Interviewer: A methionine on one helix of the target, an SCP2 domain-containing protein from Actinomycetota, lies against both the first and fourth helices of the starting minibinder.

The target sequence is: MRPAEQIDHDPRETPHMVKWLTQEWLDEFKRLAQSQPERPGASARMQYVVTGGPDGEVRYYWDLENGKLLDTRLGDLPDSEVVLTQSYEDALKIQKGDLDPNAAFMQGRVKVTGNMAKLMSLLPITNSPEYKQLQTEVLAITEF

The 78-residue binder starts as: SNPTKTPIFVLIGVIVHKSGKEEELEPIKEEAKKTGDFRKAYEKIRKILKKKLEEDEELREMMELLEDYVEEWEKENQ

A model of the two together, with the target as the first chain:
Amino acid sequence: MRPAEQIDHDPRETPHMVKWLTQEWLDEFKRLAQSQPERPGASARMQYVVTGGPDGEVRYYWDLENGKLLDTRLGDLPDSEVVLTQSYEDALKIQKGDLDPNAAFMQGRVKVTGNMAKLMSLLPITNSPEYKQLQTEVLAITEF
Amino acid sequence: SNPTKTPIFVLIGVIVHKSGKEEELEPIKEEAKKTGDFRKAYEKIRKILKKKLEEDEELREMMELLEDYVEEWEKENQ
């Protein structure tokens, strides 16, 4: 018996794609984010709300401490410090690299409520080469 | 580097909006965009906002961040 089926269809040679905005996707984001450098003071508990998508509103959160992503999960974080609300279409453009998140924020395409200073403390992360590399890695495994 | 895309310029824009003094501060923001002189912009903004900074902790925190970012920018661009 030849191992041709394993050679032709070896699942280990096929990249695993993960559906965007699922818990599995957030778990992969967190795993890939573990290589991010520590950044003292870059801490925020952030709630994301993505509206108008094919499955309705998606809510998830980030728990960031000194530049490290401690947790990210579907649902609500009751003690969140900042809430970011955006349309599915804009979030998709940002995720694909078609819309700069700073530009989106400055154009009023992201609604922010809560502690703005906490959000601003994260700007060194989002402008860093390490974060840009992370976004590239995440995009490469994301199924839309 | 492009001043309109730096963290400093984004933070200046937020401070202008959150302060409610857009009419006084927009020319300072536009000057910073043209010149890249963020130290000068910080000093002008701090002076205009002096009383608001006594009253608004969040705005104070953002101004402290702005000074920190300006200082780091100066180190990288000496």
């Amino acid at each position: 018996m030849r191992p041709a089926e394993q050679i032709d269809h070896d699942p280990r040679e096929t990249p695993h794609m993960v559906k965007w905005l699922t818990q599995e996707w957030l778990d992969e984001f967190k795993r890939l984010a573990q290589s991010q450098p520590e950044r003292p003071g870059a801490s925020a508990r952030m709630q994301y709300v993505v509206t108008g998508g094919p499955d309705g509103e998606v809510r998830y959160y980030w728990d960031l401490e000194n530049g490290k992503l401690l947790d990210t999960r579907l649902g609500d974080l009751p003690d969140s410090e900042v809430v970011l609300t955006q349309s599915y279409e804009d979030a998709l453009k940002i995720q694909k690299g078609d819309l700069d998140p700073n530009a989106a924020f400055m154009q009023g395409r992201v609604k922010v409520t809560g502690n703005m200073a906490k959000l601003m403390s994260l700007l060194p992360i989002t402008n860093s080469p390490e974060y840009k590399q992370l976004q590239t890695e995440v995009l490469a495994i994301t199924e839309f | 580097s492009n001043p309109t895309k730096t963290p400093i310029f984004v933070l200046i824009g937020v401070i202008v909006h959150k302060s409610g003094k857009e009419e006084e501060l927009e020319p300072i923001k536009e000057e910073a965009k043209k010149t890249g002189d963020f130290r000068k912009a910080y000093e002008k903004i701090r002076k205009i906002l002096k009383k608001k900074l006594e009253e608004d902790e969040e705005l104070r925190e953002m101004m402290e961040l702005l000074e920190d970012y300006v200082e780091e920018w100066e180190k990288e661009n000496q």

What surrounds that methionine?

Designer: Every structure and binding effect here is computed, not measured. The methionine is target Met120, touched by binder Leu11 and Val14 from helix 1 and by Leu65 and Tyr69 from helix 4. Target Phe105, Met116 and Leu123 extend the hydrophobic patch. Each trial is compared with the baseline, meaning the best design so far.

Interviewer: The first trial is Pro7Gln+Glu58Arg+Glu61Asp. Binder Pro7, in helix 1, rests on target Leu123 and Asn127. In helix 4, Glu58 touches target Met116 and hydrogen-bonds to its backbone, while Glu61 grazes target Asn115 and Ala117. Does this combination damage the interface?

Designer: Yes, predicted binding suffers, and the binder has no reliable placement. Losing the Glu58 hydrogen bond may contribute, but the substitutions can't be judged separately.

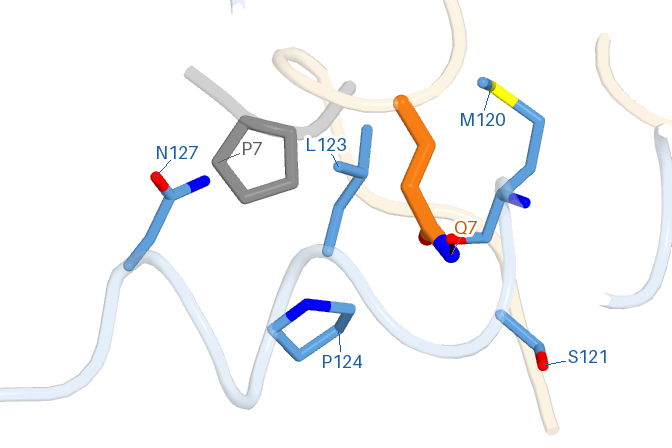
Pro7Gln is shown near target Met120, Ser121, Leu123, Pro124 and Asn127, with the old side chain gray, the new one orange and target residues blue. These views use one predicted model apiece and draw its polar contacts as dashes; a bond that most other predictions lack is treated as absent in the text.

Interviewer: Glu58Leu alone replaces the carboxylate that reaches the backbone of target Met116. Does the binder bind more or less avidly?

Designer: Far less avidly, the prediction suggests, with no dependable pose. Leucine's side chain cannot hydrogen-bond, so I infer that hydrophobic bulk is no substitute for that polar link.

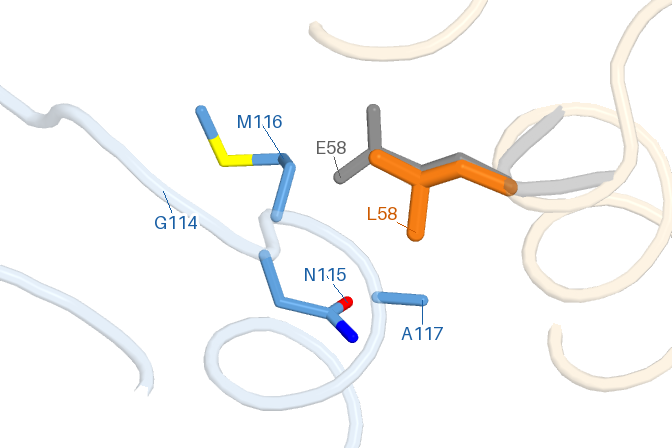
Glu58Leu is overlaid on the earlier pose, beside target Gly114, Asn115, Met116 and Ala117.

Interviewer: Leu11Ile+Glu61Gln+Leu65Gln changes both leucines on target Met120, along with the glutamate skimming target Asn115. Does binding survive intact?

Designer: No, it is predicted to weaken sharply, and the docking becomes uncertain. Reshaping one leucine and making the other polar could spoil the cover over the methionine, though no single substitution can be blamed.

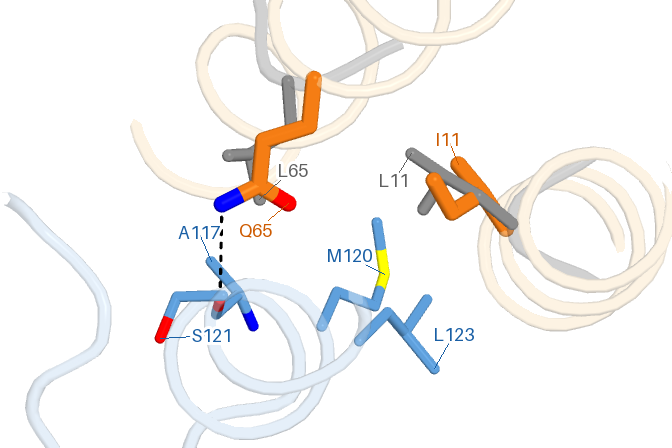
Leu65Gln and Leu11Ile appear with target Ala117, Met120, Ser121 and Leu123.

Interviewer: Binder Leu65 lies against target Met120 and Ser121. Does binding rise after Leu65Lys?

Designer: No, computed binding falls steeply, leaving no trustworthy contacts to inspect. Burying a charge against a methionine is costly, and this spot probably prefers leucine's nonpolar shape.

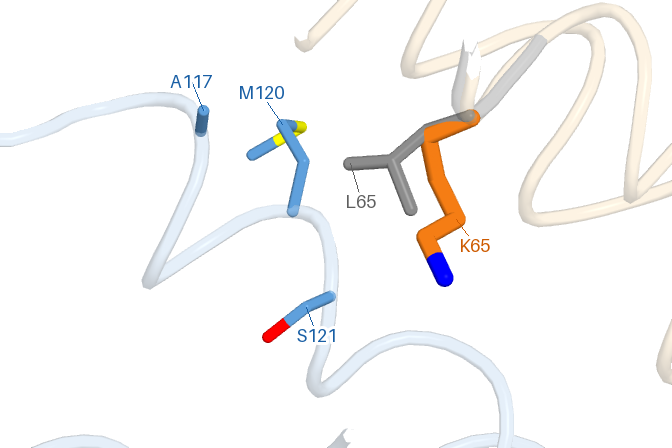
Leu65Lys is superimposed on the earlier pose near target Ala117, Met120 and Ser121.

Interviewer: Glu61Arg reverses the charge of a residue that only brushes target Asn115 and Ala117. Can you tell me whether it harms the interface?

Designer: Yes, binding is expected to suffer, and no clear pose emerges. Such faint original contacts don't explain the loss.

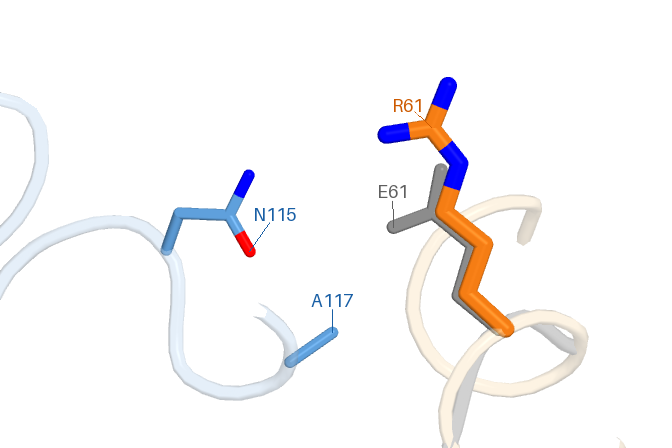
Glu61Arg is laid onto the earlier pose beside target Asn115 and Ala117.

Interviewer: Pro7Lys puts a long, charged side chain where the ring meets target Leu123 and Asn127. Is binding more or less avid?

Designer: Much less avid, by prediction, and the binder's position is unresolved. With these neighbours, the compact ring may fit in a way that flexible lysine doesn't.

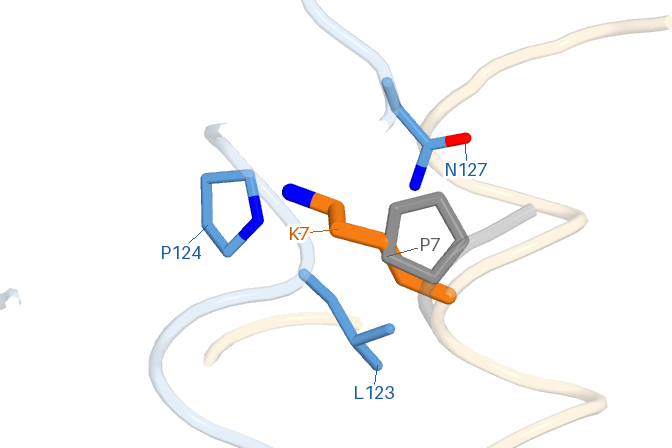
Pro7Lys is shown with target Leu123, Pro124 and Asn127.

Interviewer: Next is Val10Tyr+Gly13Met+Leu65Ile. In binder helix 1, Val10 contacts target Asn102 and Leu123, and Gly13 just reaches target Met106. Leu65 sits on target Met120 and Ser121. Does binding come through intact?

Designer: No, modelled binding weakens greatly, without a credible pose. The larger side chains might crowd helix 1 off the target, or isoleucine might fit poorly at 65. This trial can't distinguish those causes.

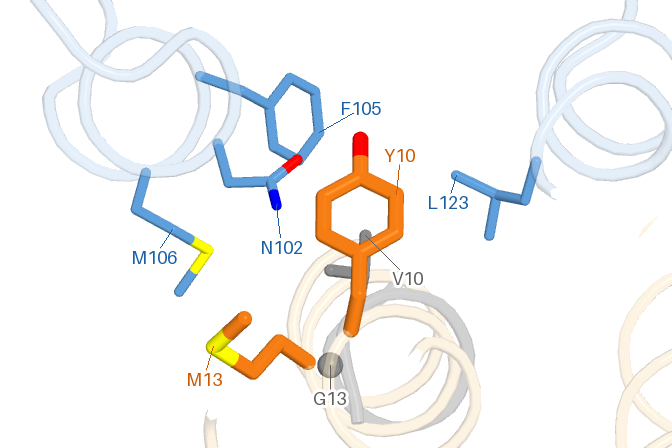
Val10Tyr and Gly13Met appear with target Asn102, Phe105, Met106 and Leu123.

Interviewer: Pro7Met offers target Leu123 and Asn127 a flexible, nonpolar side chain in place of the ring. Does binding rise?

Designer: No, it drops a long way in the prediction, again with no reliable placement. Since methionine is uncharged, charge alone is unlikely to explain the lysine result. Proline's shape or rigidity probably matters in this setting.

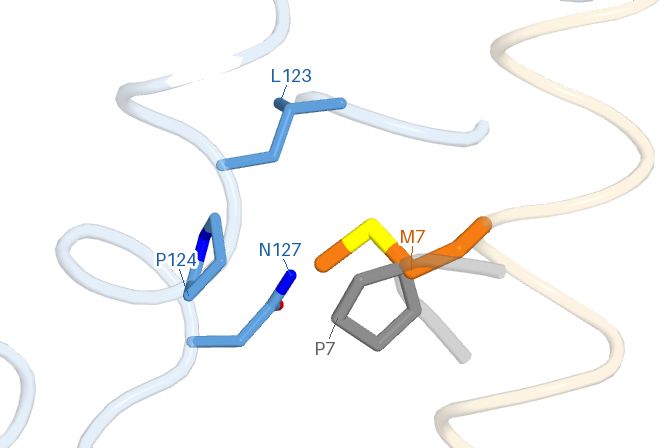
Pro7Met is drawn beside target Leu123, Pro124 and Asn127.

Interviewer: Binder His17, in helix 1, has no lasting contact with the target. Does His17Asn damage the interface?

Designer: No, it likely benefits binding, according to the prediction, and His17Asn joins the baseline. The asparagine makes no steady contact either, so the contacts leave this gain unexplained.

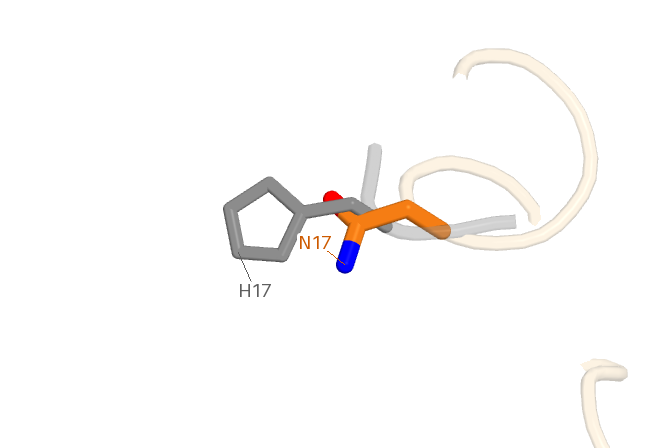
His17Asn is shown with no target residue close enough to draw.

Interviewer: With Asn17 in place, Pro7Lys again replaces the proline on target Leu123 and Asn127. Does the binder hold on more or less avidly?

Designer: Far less avidly, as modelled, and without a settled pose. Asn17 apparently doesn't make up for losing the ring.

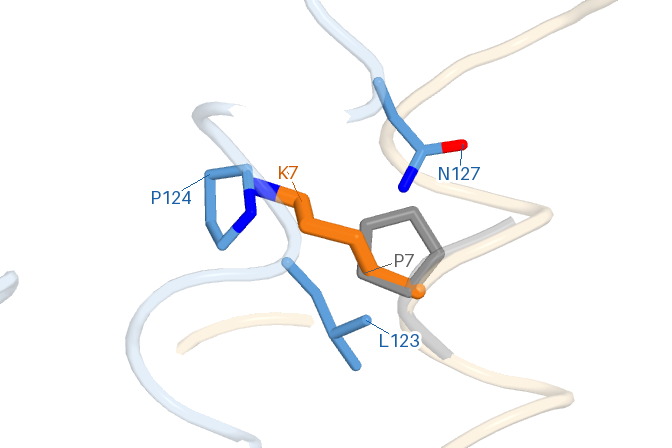
Pro7Lys is overlaid on the earlier pose with target Leu123, Pro124 and Asn127.

Interviewer: Glu22Lys reverses a charge in binder helix 2, at a position with no consistent target contact. Does binding survive intact?

Designer: Yes, and predicted binding improves, so the baseline becomes His17Asn+Glu22Lys. Lys22 has no steady partner on the target, but other contacts appear: binder Thr6 meets target Asn102, Val10 meets target Phe105, and Lys18 meets target Met116. The effect looks indirect, perhaps through the way helix 1 settles.

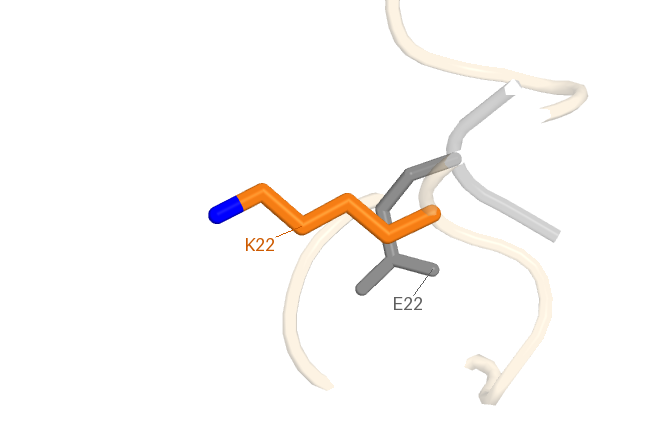
Glu22Lys is shown with no target residue within drawing distance.

Interviewer: Binder Lys33, also in helix 2, likewise lacks a stable target contact. Tell me whether binding rises after Lys33Gln.

Designer: No, computed binding stays about flat. Glutamine doesn't engage the target either, which fits a position outside the interface. The baseline keeps Lys33.

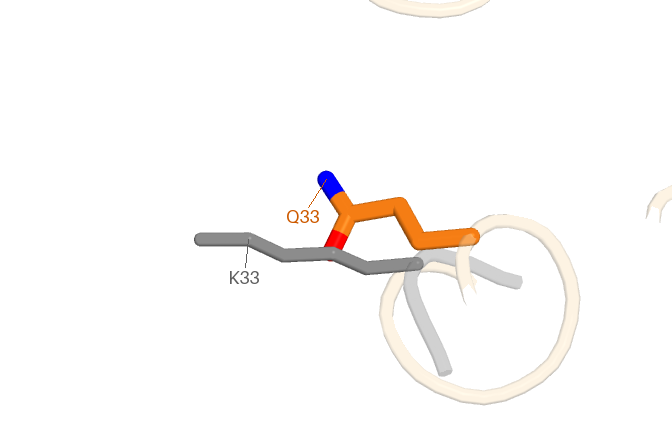
Lys33Gln appears with no target residue near enough to include.

Interviewer: Now Pro7Lys is tried on His17Asn+Glu22Lys, where proline still touches target Leu123 and Asn127. Does it hurt the interface?

Designer: Yes, binding is predicted to suffer badly, and no convincing pose remains. This arrangement, too, seems to depend on the proline's fit.

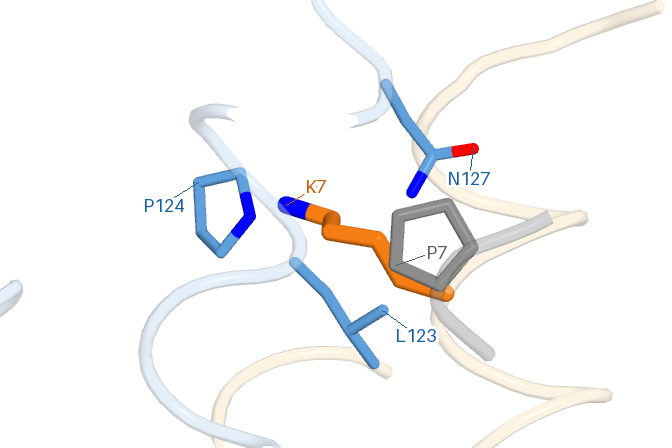
Pro7Lys is pictured alongside target Leu123, Pro124 and Asn127.

Interviewer: Binder Tyr69 hydrogen-bonds to the backbone of target Met120 and leans on target Pro124. After Tyr69Val, is binding more or less avid?

Designer: Much less avid, the computation suggests, with the placement in doubt. Valine lacks both the hydroxyl and the ring's reach, and either loss could be responsible.

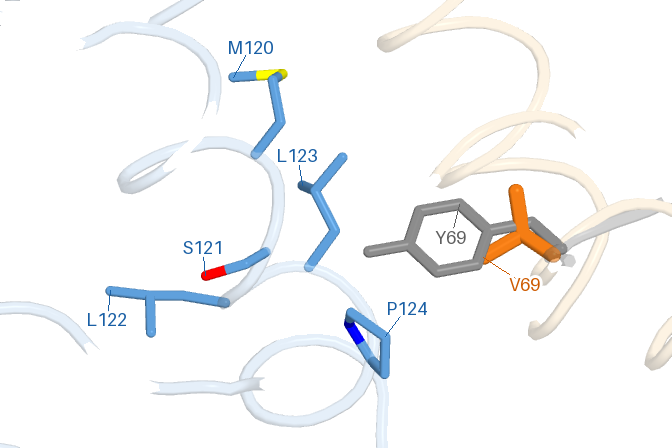
Tyr69Val is shown with target Met120 through Pro124.

Interviewer: Consider Pro3Tyr+Pro7Gln+Glu58Gly. Binder Pro3, early in helix 1, skims target Asn127, Ser128 and Pro129. Pro7 touches target Leu123 and Asn127, and Glu58 bonds to the backbone of target Met116. Does binding stay intact?

Designer: No, predicted binding weakens greatly. Tyr3 rests on target Asn127, and Gln7 on target Leu123 and Pro124, but Gly58 holds no steady contact and binder Lys18 leaves target Met116. The new packing probably can't repay those losses, and glycine may loosen helix 4, though the individual effects are unknown.

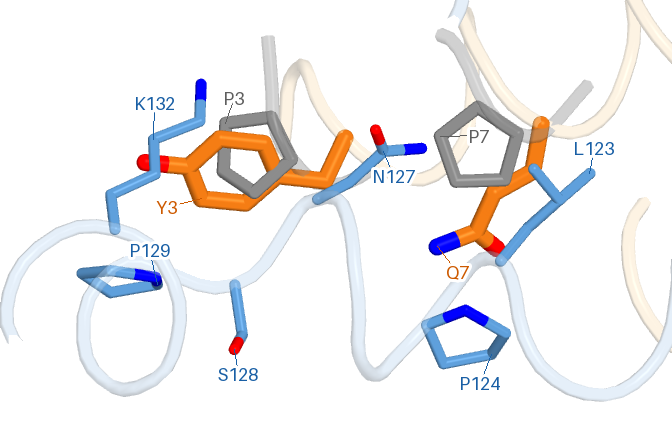
Pro7Gln and Pro3Tyr appear with target Leu123, Pro124, Asn127, Ser128, Pro129 and Lys132.

Interviewer: Tyr69Phe removes the hydroxyl that bonds to target Met120 from the ring beside target Pro124. Does binding rise?

Designer: No, it stays roughly level in the prediction, and Tyr69 remains in the baseline. Phe69 lies against target Leu123 and Pro124, while binder Thr6 loses target Asn102. Set beside the valine result, this suggests that the ring matters more than the hydrogen bond.

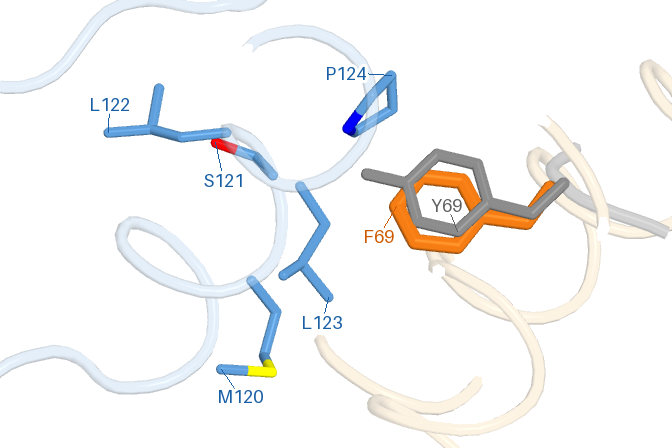
Tyr69Phe is shown with target Met120 through Pro124.

Interviewer: Next is Pro7Lys+Val14Ile+Met62Ser. Pro7 sits on target Leu123 and Asn127, and Val14 on target Phe105, Met116 and Met120. Met62, in binder helix 4, covers target Met116 and Ala117. Does this combination damage the interface?

Designer: No, it is predicted to benefit binding, and all three substitutions enter the baseline. The pose shifts. Lys7 lies along target Met120 and Leu123, Ile14 nestles against target Phe105, Val112 and Met116, and Ser62 only grazes Met116. Binder Phe9 gains target Met106, Leu11 moves from target Met120 to Met116, and Asn17 hydrogen-bonds to the backbone of target Gly108. Binder Thr6 and Lys18 give up their packing against target Asn102 and Met116, respectively.

Interviewer: Why might lysine be tolerated here?

Designer: A larger residue at 14 and a smaller one at 62 may let the binder reseat, so that lysine's hydrocarbon stem finds nonpolar surface. That is an inference, and none of the three can be credited alone.

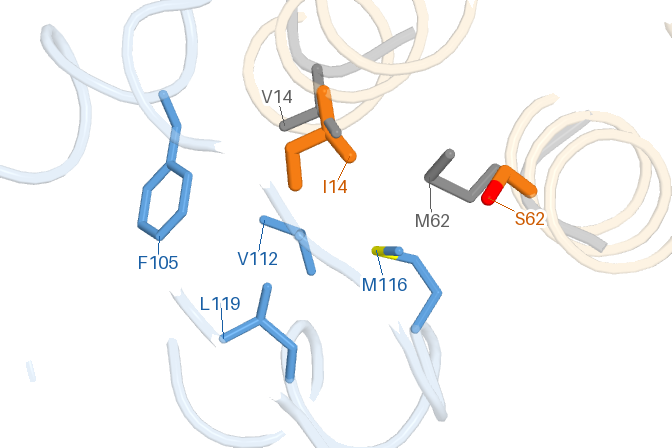
Val14Ile and Met62Ser are shown with the old binder laid onto the new pose, near target Phe105, Val112, Met116 and Leu119.

Interviewer: In this pose, binder Glu58 touches target Thr113 and hydrogen-bonds to the backbone of target Gly114. After Glu58Asn, does the binder bind more or less avidly?

Designer: Less avidly, by prediction, so Glu58 stays. Asn58 scarcely reaches Gly114, although binder Leu11 regains target Met120 and Lys18 regains target Met116. The shorter, neutral side chain probably can't maintain glutamate's backbone link.

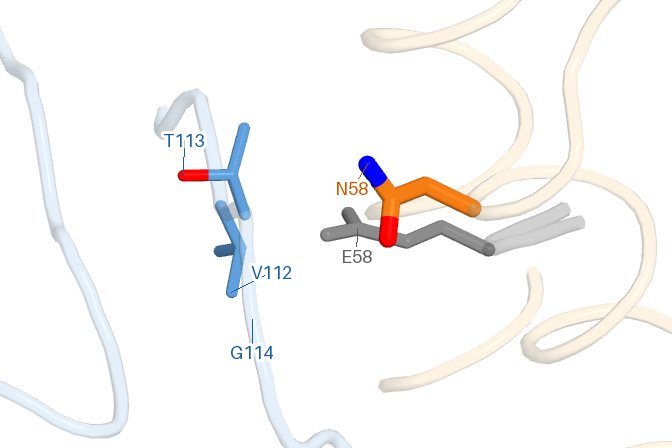
Glu58Asn is drawn with target Val112, Thr113 and Gly114.

Interviewer: Which design is best overall?

Designer: It is Pro7Lys+Val14Ile+His17Asn+Glu22Lys+Met62Ser, predicted to bind far better than the starting design, with a confidently modelled interface.

Its sequence is: SNPTKTKIFVLIGIIVNKSGKKEELEPIKEEAKKTGDFRKAYEKIRKILKKKLEEDEELRESMELLEDYVEEWEKENQ

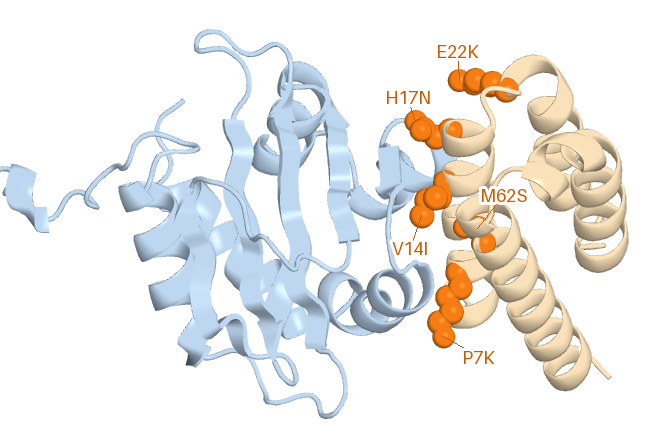
The whole final complex is shown with the target pale blue, the binder pale orange and the side chains that differ from the start as orange spheres.

Interviewer: What does this target want from a binder?

Designer: The predictions favor nonpolar cover for its methionine-rich patch. On binder helix 1, Val10 and Ile14 form the centre, sharing target Phe105, while Phe9 covers target Met106 and Leu11 covers target Met116. From helix 4, Leu65 meets target Met116 and Tyr69 meets target Met120. Trials before the pose shift favor leucine over lysine at 65, and an aromatic ring at 69.

Around that patch, they favor polar side chains that reach the target's backbone: binder Asn17 to Gly108, Lys18 to Val112, Lys29 to Met106 and Glu58 to Gly114. Glutamate at 58 has the most support, since every variant replacing it fares worse. Lys22 appears to help indirectly.

They argue against valine at 69, arginine at 61 and replacing Pro7 by itself with lysine or methionine. Lys7 is favored only in company with Ile14 and Ser62, so a substitution is best judged together with its neighbours and the pose they produce.